Biochemist: The target is a DUF4406 domain-containing protein from Campylobacter.

Its sequence is: MKKTMRLVYVASPYASISVAKDENQRRFYAKKIAVSACKKVVEAGYEPISPVLAFSDVFDEKTDREKVMKACLELLSNCSYIYFANSVYSKNSAGMKMEKRYARELGITELEFEQKKDEKWNE

The starting minibinder is: SMAEYFRETLKELEEEFQDEKGKELAKRAKEILENIDESSLEGKIAAALFMVRYEIYKDELKKQ

Here is the predicted structure of the unmutated complex.
């Protein structure tokens, strides 16, 4: 009863945004990607939380990243679903790969809203 | 701190964002601030949920 069945952890890239030239620009791009993903989650009828949006205005790049990753795991462990933002920067995000592993270990269901036709790049 | 974030956000909402949605967000921020418990997981989740909605709102205003 404590855990909402509609709570969705929105995983999105931050450090992998290689086009960003400084931290301000990286934060700006990261927030835009996160907002776009969260809008999709809201439109599907779920309640999104986003570590990027929760931490980016309080968290400085000079702050301990491992502390933030621990906070992210705490949030994820209390969500019923996880959604991975569809971004070109997601494929190389070590953080998102770790979040995917943790979600599987925790039994958290992955949501997918768009299907790419002919998903055949496994090889 | 979470309390400082919400105090500053409430002030910004009341001063700069006075449309109907902004007023709804200000009411929610006030409720969160009045019941804030930074040590509780439930409080952290409520804050995170609000932050998403606030950022979506600001993003939509920039497109208008």
């Amino acid at each position: 009863m404590k855990k909402t069945m509609r709570l969705v952890y929105v995983a999105s890239p931050y450090a992998s945004i290689s086009v960003a030239k400084d931290e301000n620009q990286r934060r700006f791009y990261a927030k835009k990607i996160a907002v776009s993903a969260c809008k999709k989650v809201v439109e599907a009828g779920y309640e999104p939380i986003s570590p990027v949006l929760a931490f980016s205005d309080v968290f400085d790049e000079k702050t301990d990243r491992e502390k933030v990753m621990k906070a992210c795991l705490e949030l994820l462990s209390n969500c019923s679903y996880i959604y991975f933002a569809n971004s070109v920067y997601s494929k190389n995000s070590a953080g998102m790969k770790m979040e995917k592993r943790y979600a599987r270990e925790l039994g958290i269901t992955e949501l997918e809203f768009e299907q790419k036709k002919d998903e055949k790049w496994n090889e | 701190s979470m309390a400082e974030y919400f105090r500053e956000t409430l002030k910004e909402l009341e001063e700069e964002f006075q449309d109907e949605k902004g007023k709804e967000l200000a009411k929610r921020a006030k409720e969160i601030l009045e019941n804030i418990d930074e040590s509780s997981l439930e409080g952290k989740i409520a804050a995170a949920l609000f932050m998403v909605r606030y950022e979506i709102y600001k993003d939509e205003l920039k497109k208008q």

Structural biologist: All the structures and changes in binding here are computed predictions, not measurements.

Biochemist: The first trial puts Tyr5Arg/Leu41Ile/Ala46Gln into the binder. What happens?

Structural biologist: Predicted affinity rises, making this the current lead. Tyr5, in the binder's first helix, has no lasting contact, whereas arginine forms a salt bridge with target Asp57, despite the positive Lys31 nearby. Ile41 keeps leucine's contacts with target Glu74 and Asn78, and position 46 stays unengaged. The new charge pair plausibly helps, but it is not tested alone.

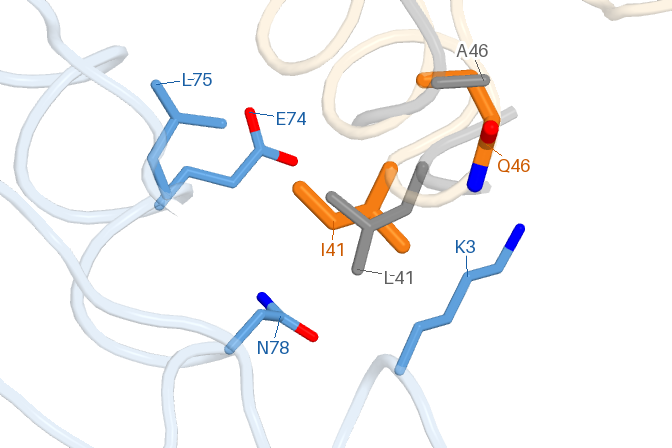
Leu41Ile and Ala46Gln with target Glu74, Leu75 and Asn78, showing old side chains in gray, new ones in orange and target residues in blue. These views use one predicted model apiece and draw its polar contacts as dashes; a bond that most other predictions lack is treated as absent in the text.

Biochemist: What about Met2Tyr/Arg5His/Arg53Leu?

Structural biologist: Predicted affinity is essentially unchanged, so the current lead stays. Tyrosine extends methionine's contact with target Phe55 to Ala54 and Val58, while histidine gives up the salt bridge to target Asp57. Neither residue at binder position 53 makes a steady contact. A gain and a loss may cancel.

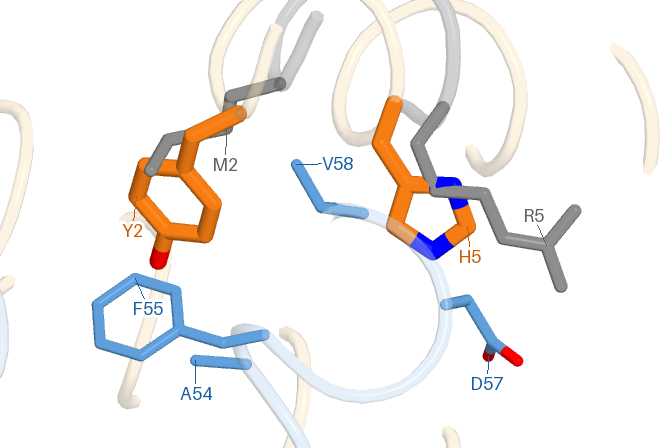
Arg5His and Met2Tyr with target Ala54, Phe55, Asp57 and Val58.

Biochemist: And Ser1Ile/Ile41Tyr/Asp59Trp?

Structural biologist: Predicted affinity falls sharply. Tryptophan spreads over target Phe28, Lys31, Lys32 and Val35, but sacrifices aspartate's salt bridges to Lys32 and Lys39. Tyr41 loses target Glu74, while Ile1 settles against target Val58. Bulk seems a poor substitute for negative charge among these lysines.

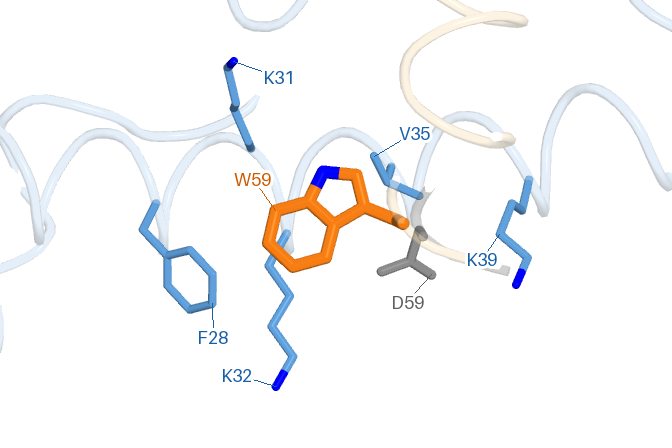
Asp59Trp with target Phe28, Lys31, Lys32, Val35 and Lys39.

Biochemist: How does Phe6Met/Lys21Glu/Ile36Tyr/Lys44Leu fare?

Structural biologist: It is predicted to strengthen binding, and all four mutations carry forward. Position 44, in the binder's third helix, trades a salt bridge with target Glu74 for nonpolar contact with Phe55 and Leu75. Shielding those side chains from water may be worth more than the charge pair. The other mutations make no steady target contact but could contribute indirectly.

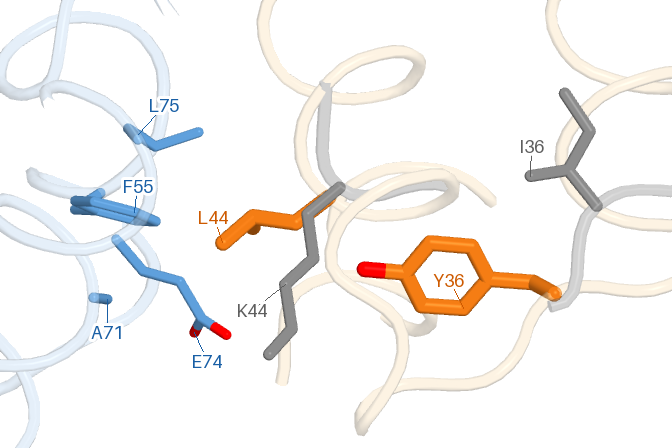
Lys44Leu and Ile36Tyr with target Phe55, Ala71, Glu74 and Leu75.

Biochemist: What does Met2Leu/Arg5Trp/Ile41Pro/Ile45Val do?

Structural biologist: The predicted effect is negative. Leu2 loses target Phe55, tryptophan cannot keep the salt bridge to target Asp57, and Pro41 loses target Leu75. Val45 still meets target Asn78. Any of those losses could matter, as could proline's constraint on the backbone.

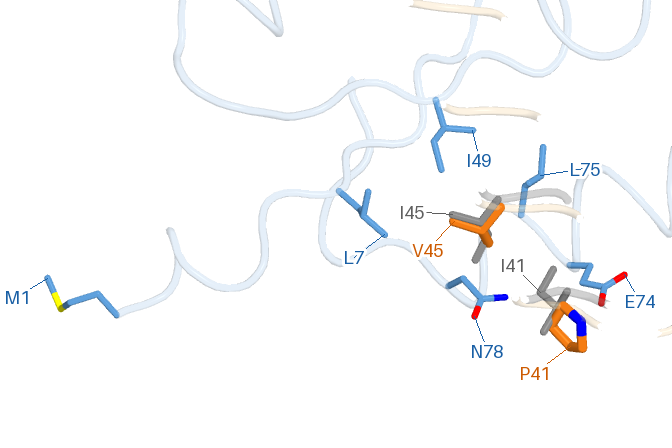
Ile45Val and Ile41Pro with target Glu74, Leu75 and Asn78.

Biochemist: And Arg5Tyr/Ile41Leu/Gln46Ala?

Structural biologist: Predicted affinity decreases. Tyrosine offers target Asp57 a hydrogen bond in place of a salt bridge, and Leu41 retains target Glu74 but not Leu75. Ala46 drops a faint contact with target Met1. This reverses the first trial, supporting that set of mutations without separating their contributions.

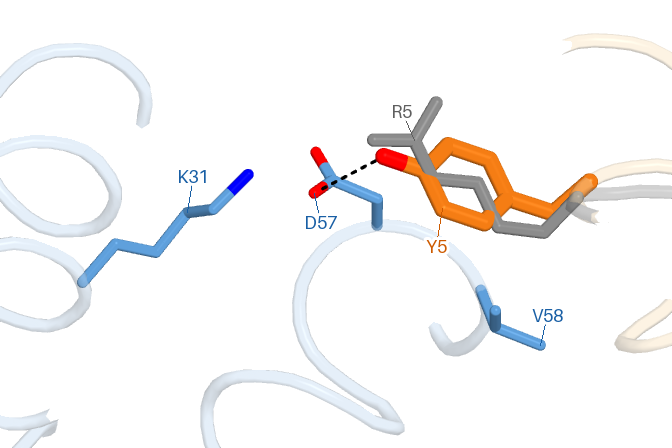
Arg5Tyr with target Lys31, Asp57 and Val58.

Biochemist: What comes of Ile45Leu/Ala48Leu/Lys63Thr?

Structural biologist: This set is predicted to weaken binding. Position 45 shifts from target Asn78 to Leu7, and Leu48 reaches beyond target Ile49 to Ala54 and Leu75. Thr63 removes a positive charge near target Lys39. However, binder Met2 loses target Phe55 and Val58, suggesting that extra bulk at 48 changes how the binder sits.

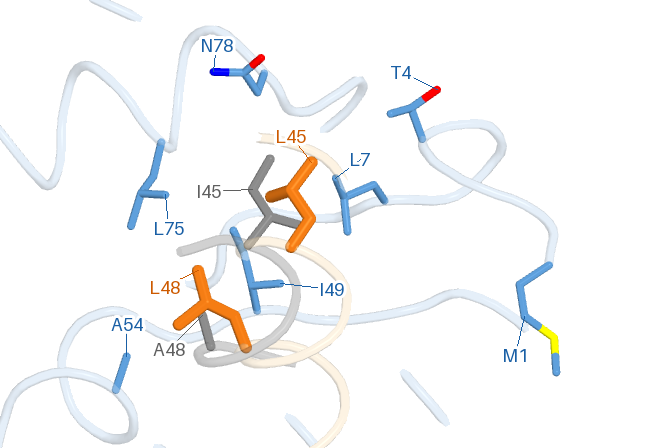
Ile45Leu and Ala48Leu with target Leu7, Ile49, Ala54, Leu75 and Asn78.

Biochemist: How about Ser1Leu/Leu44Ser/Ile45Ser/Glu60Asp?

Structural biologist: Predicted affinity falls steeply. Ser44 only grazes target Leu75, where leucine covers both it and Phe55. Ser45 hydrogen-bonds to target Asn78, Leu1 reaches target Phe59, and Asp60 preserves the salt bridge to target Lys39. These apparently cannot make up for stripping nonpolar surface from the binder's third helix.

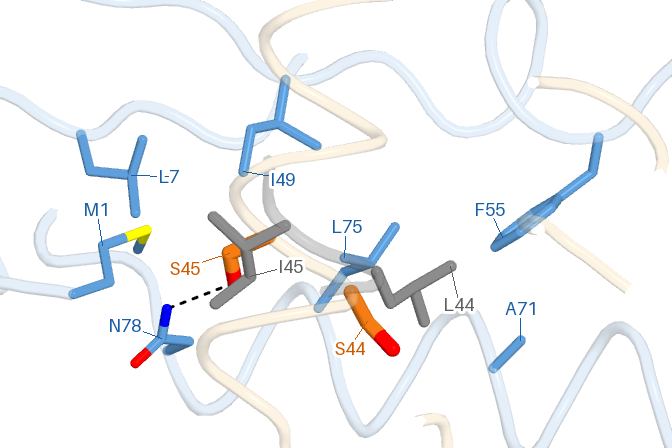
Ile45Ser and Leu44Ser with target Phe55, Leu75 and Asn78.

Biochemist: What happens with Thr9Val/Glu16Val/Lys62Ala?

Structural biologist: Predicted affinity increases, and this becomes the current lead. None of these positions steadily touches the target before or after, so the contacts do not explain the gain.

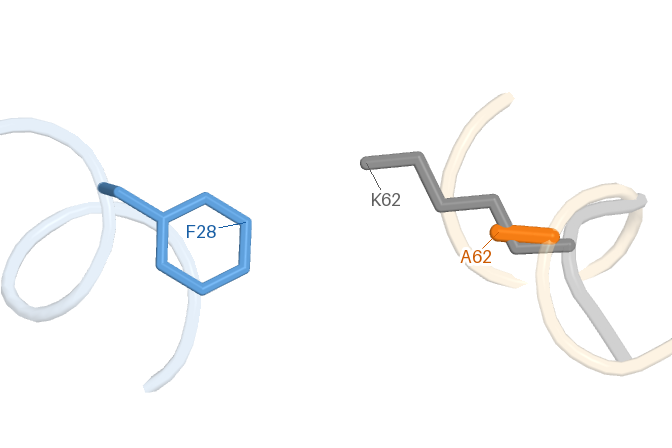
Lys62Ala with target Phe28.

Biochemist: And with Val52Trp/Glu55Tyr/Asp59Trp?

Structural biologist: The predicted effect is strongly negative. Trp52 gains target Val42 and a hydrogen bond to the Pro48 backbone, but leaves Ile49. Tyr55 replaces the salt bridge to target Lys31 with hydrogen bonds to Lys31 and Asp57, and Trp59 again forfeits aspartate's salt bridges. Lost charge pairing is a likely cause, perhaps compounded by crowding.

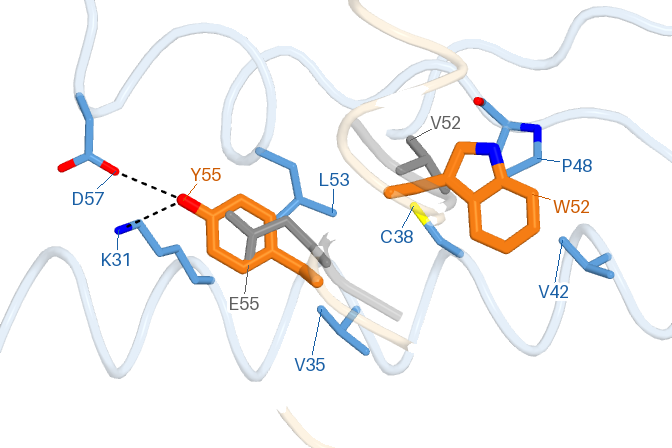
Glu55Tyr and Val52Trp with target Lys31, Cys38, Val42, Pro48 and Asp57.

Biochemist: What is the outcome of Ser1Val/Met2Leu/Ile45Met/Ala48Phe?

Structural biologist: A large decrease in predicted affinity. Phe48 adds target Ser50, Ala54, Phe55 and Leu75 to alanine's contact with Ile49. Met45 exchanges target Asn78 for nonpolar neighbours, and Val1 meets target Val58. Yet binder positions 2 and 44 both lose target Phe55. The ring may displace useful contacts in making its own.

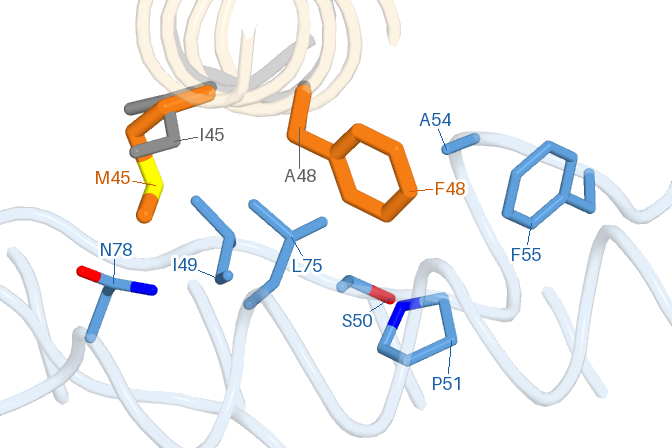
Ala48Phe and Ile45Met with target Ile49, Ala54, Phe55, Leu75 and Asn78.

Biochemist: How does Met2Leu/Glu55Gln/Ile56Leu compare?

Structural biologist: Predicted affinity falls. Neutral Gln55 removes a negative charge near target Asp57, but also the salt bridge to Lys31. Leu2 merely brushes target Ala54, Phe55 and Val58, where methionine rests firmly, and Leu56 swaps target Cys38 for Val35. Easing the repulsion apparently does not offset the losses.

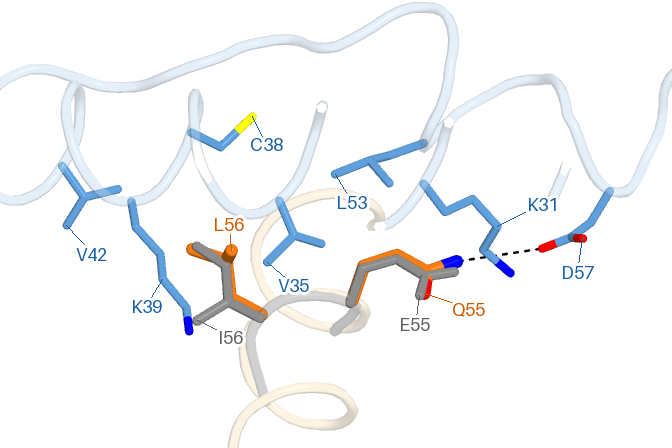
Glu55Gln and Ile56Leu with target Lys31, Val35, Cys38, Lys39 and Asp57.

Biochemist: What about Ile41Val/Met51Gln/Glu60Gly?

Structural biologist: These mutations are predicted to weaken binding. The shorter Val41 scarcely reaches target Glu74, Gln51 puts a polar side chain where methionine meets target Ala54, and Gly60 loses the salt bridge to target Lys39. Glycine also tends to destabilize helices, so several causes are plausible.

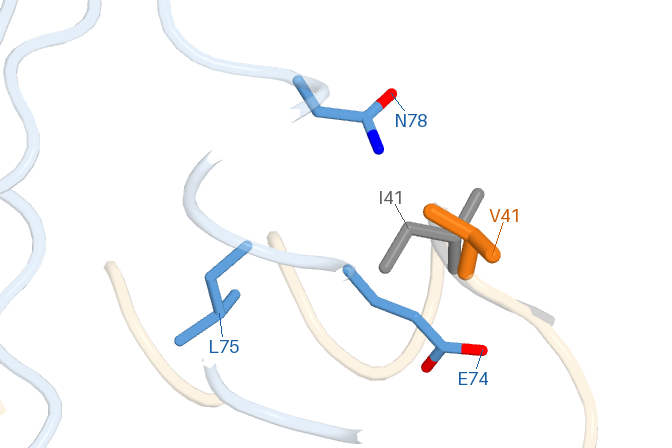
Ile41Val with target Glu74, Leu75 and Asn78.

Biochemist: And Ile41Leu/Leu44Val/Glu55Leu?

Structural biologist: Predicted affinity decreases greatly. Leu55 still lies against target Lys31 and Leu53 but cannot form glutamate's salt bridge. Val44 keeps target Phe55 and loses Leu75, while position 41 remains against target Glu74. The missing charge and shorter reach could both contribute.

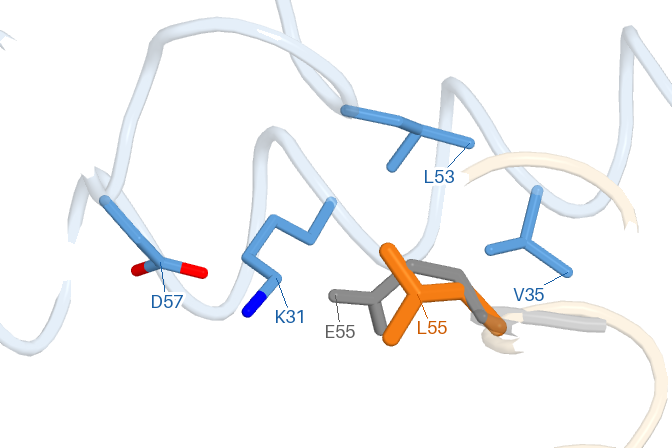
Glu55Leu with target Lys31, Val35, Leu53 and Asp57.

Biochemist: What does Glu38Leu/Leu61Val/Lys63Asn do?

Structural biologist: The predicted effect is positive, and all three join the current lead. Asn63 lightly touches target Lys32 and removes a positive charge near target Lys39, possibly easing repulsion. Binder positions 38 and 61 have no steady contact either way. Elsewhere, binder Ile41 gains target Asn78 and binder Glu60 loses its salt bridge, so the cause remains uncertain.

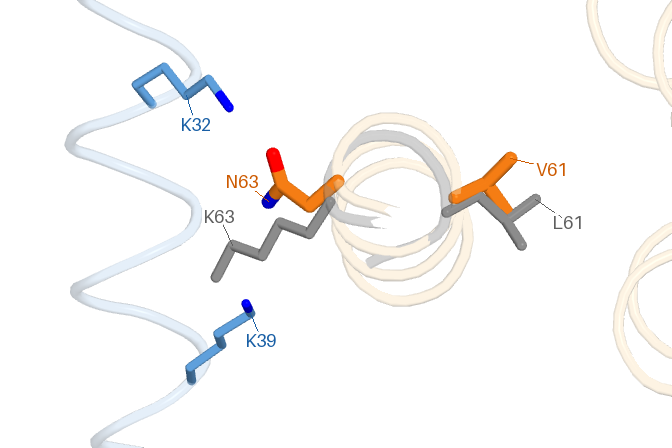
Lys63Asn and Leu61Val with target Lys32 and Lys39.

Biochemist: How does Leu44Glu/Val52Asn/Ile56Tyr fare?

Structural biologist: It is predicted to weaken binding severely. Glu44 abandons target Phe55 and Leu75 and sits near the similarly charged Glu74. Asn52 hydrogen-bonds to the backbone of target Ser50 but loses Cys38 and Pro48. Tyr56 moves from target Lys39 to Val35, Cys38 and Leu53. Polar groups probably suit the sites at 44 and 52 poorly.

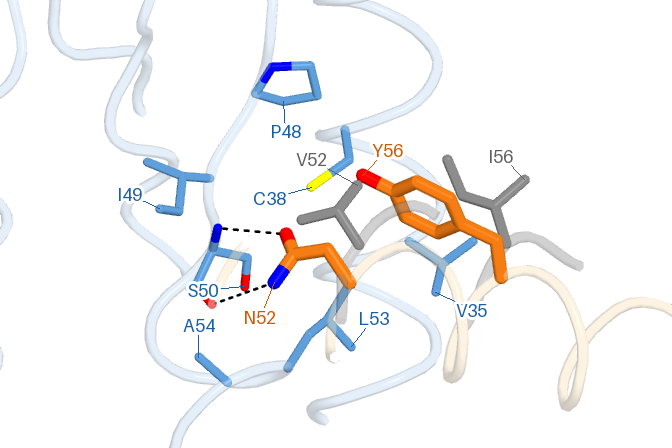
Val52Asn and Ile56Tyr with target Val35, Cys38, Pro48, Ser50 and Leu53.

Biochemist: What comes of Leu44Phe/Ile45Lys/Ala48Glu?

Structural biologist: Predicted affinity falls a long way. Phe44 retains leucine's partners and adds target Ala71, while Lys45 keeps target Leu7 but loses Asn78. Glu48 brings a charge against target Ile49, Ala54 and Leu75. Taking a carboxylate out of water without a partner is costly, which may explain much of the drop.

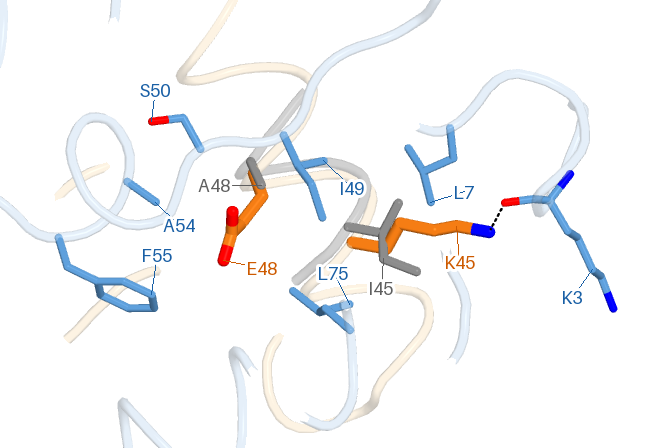
Ile45Lys and Ala48Glu with target Leu7, Ile49, Ala54 and Leu75.

Biochemist: And Leu44Pro/Ala48Ile/Leu49Ile/Glu55Ala?

Structural biologist: The predicted effect is heavily negative. Pro44 loses leucine's contacts and may distort the helix. The larger Ile48 extends to target Ala54, Phe55 and Leu75, binder position 49 loses the target's Ile49, and Ala55 cannot pair with target Lys31. Binder Ile41 also changes partners, suggesting a shifted fit.

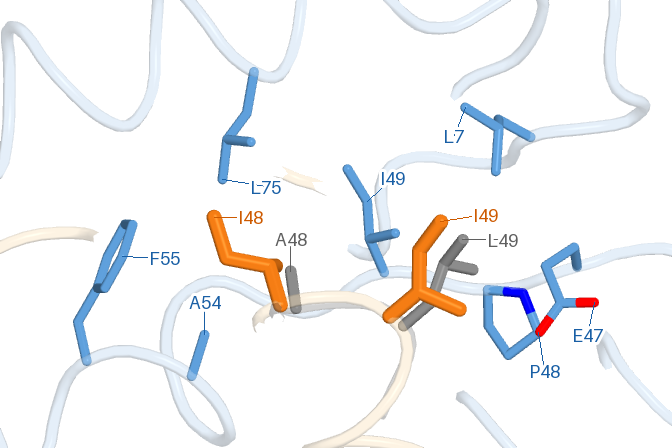
Leu49Ile and Ala48Ile with target Leu7, Glu47, Ile49, Phe55 and Leu75.

Biochemist: What about Leu44Val/Ile45Phe/Glu60Gln?

Structural biologist: Predicted affinity decreases. Phe45 adds target Met1, Ile49 and Leu75 to isoleucine's partners, but binder positions 41 and 44 both lose target Leu75. Gln60 gives up only a marginal contact with target Lys39. The ring's gains may come at its neighbours' expense.

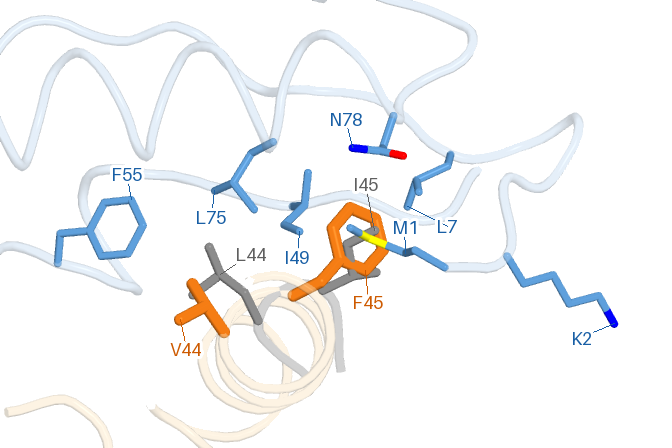
Ile45Phe and Leu44Val with target Leu7, Ile49, Phe55, Leu75 and Asn78.

Biochemist: Which design is best overall?

Structural biologist: The current lead, whose predicted affinity is far above the starting design's and whose interface is modelled with confidence. It combines Tyr5Arg/Leu41Ile/Ala46Gln, Phe6Met/Lys21Glu/Ile36Tyr/Lys44Leu, Thr9Val/Glu16Val/Lys62Ala and Glu38Leu/Leu61Val/Lys63Asn.

Its sequence is: SMAERMREVLKELEEVFQDEEGKELAKRAKEILENYDLSSIEGLIQAALFMVRYEIYKDEVANQ

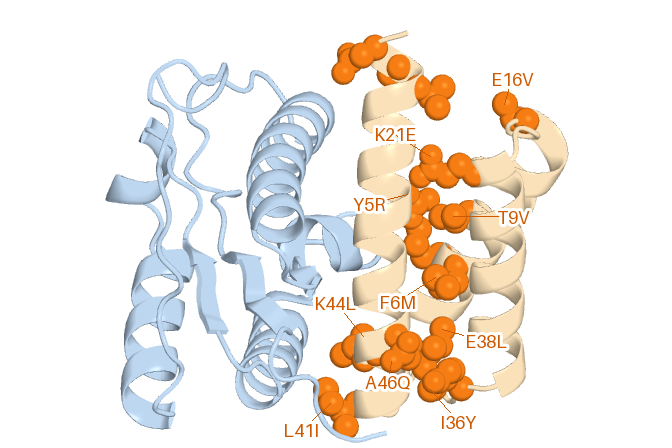
The final complex, with the target in pale blue, the binder in pale orange and side chains that differ from the start as orange spheres.

Biochemist: So what does this target want from a binder?

Structural biologist: The predictions favor a closely fitted nonpolar face on the binder's third helix, though each preference is inferred from mutations made in groups. Binder Leu44 spans target Phe55 and Leu75, flanked by isoleucines at 41 and 45. A small Ala48 and a compact Val52 sit against target Ile49, with binder Leu49, Met51 and Ile56 extending the face. From the first helix, Met2 covers target Ala54, Phe55 and Val58.

Around that face, they favor complementary charges: Arg5 for target Asp57, Glu55 for target Lys31, Asp59 for target Lys32 and Lys39, and perhaps a neutral residue at binder position 63. They argue against enlarging binder position 48, putting a short or polar side chain or proline at 44, making 52 bulky or polar, and removing the acids at 55 and 59, even when the replacement touches more of the target.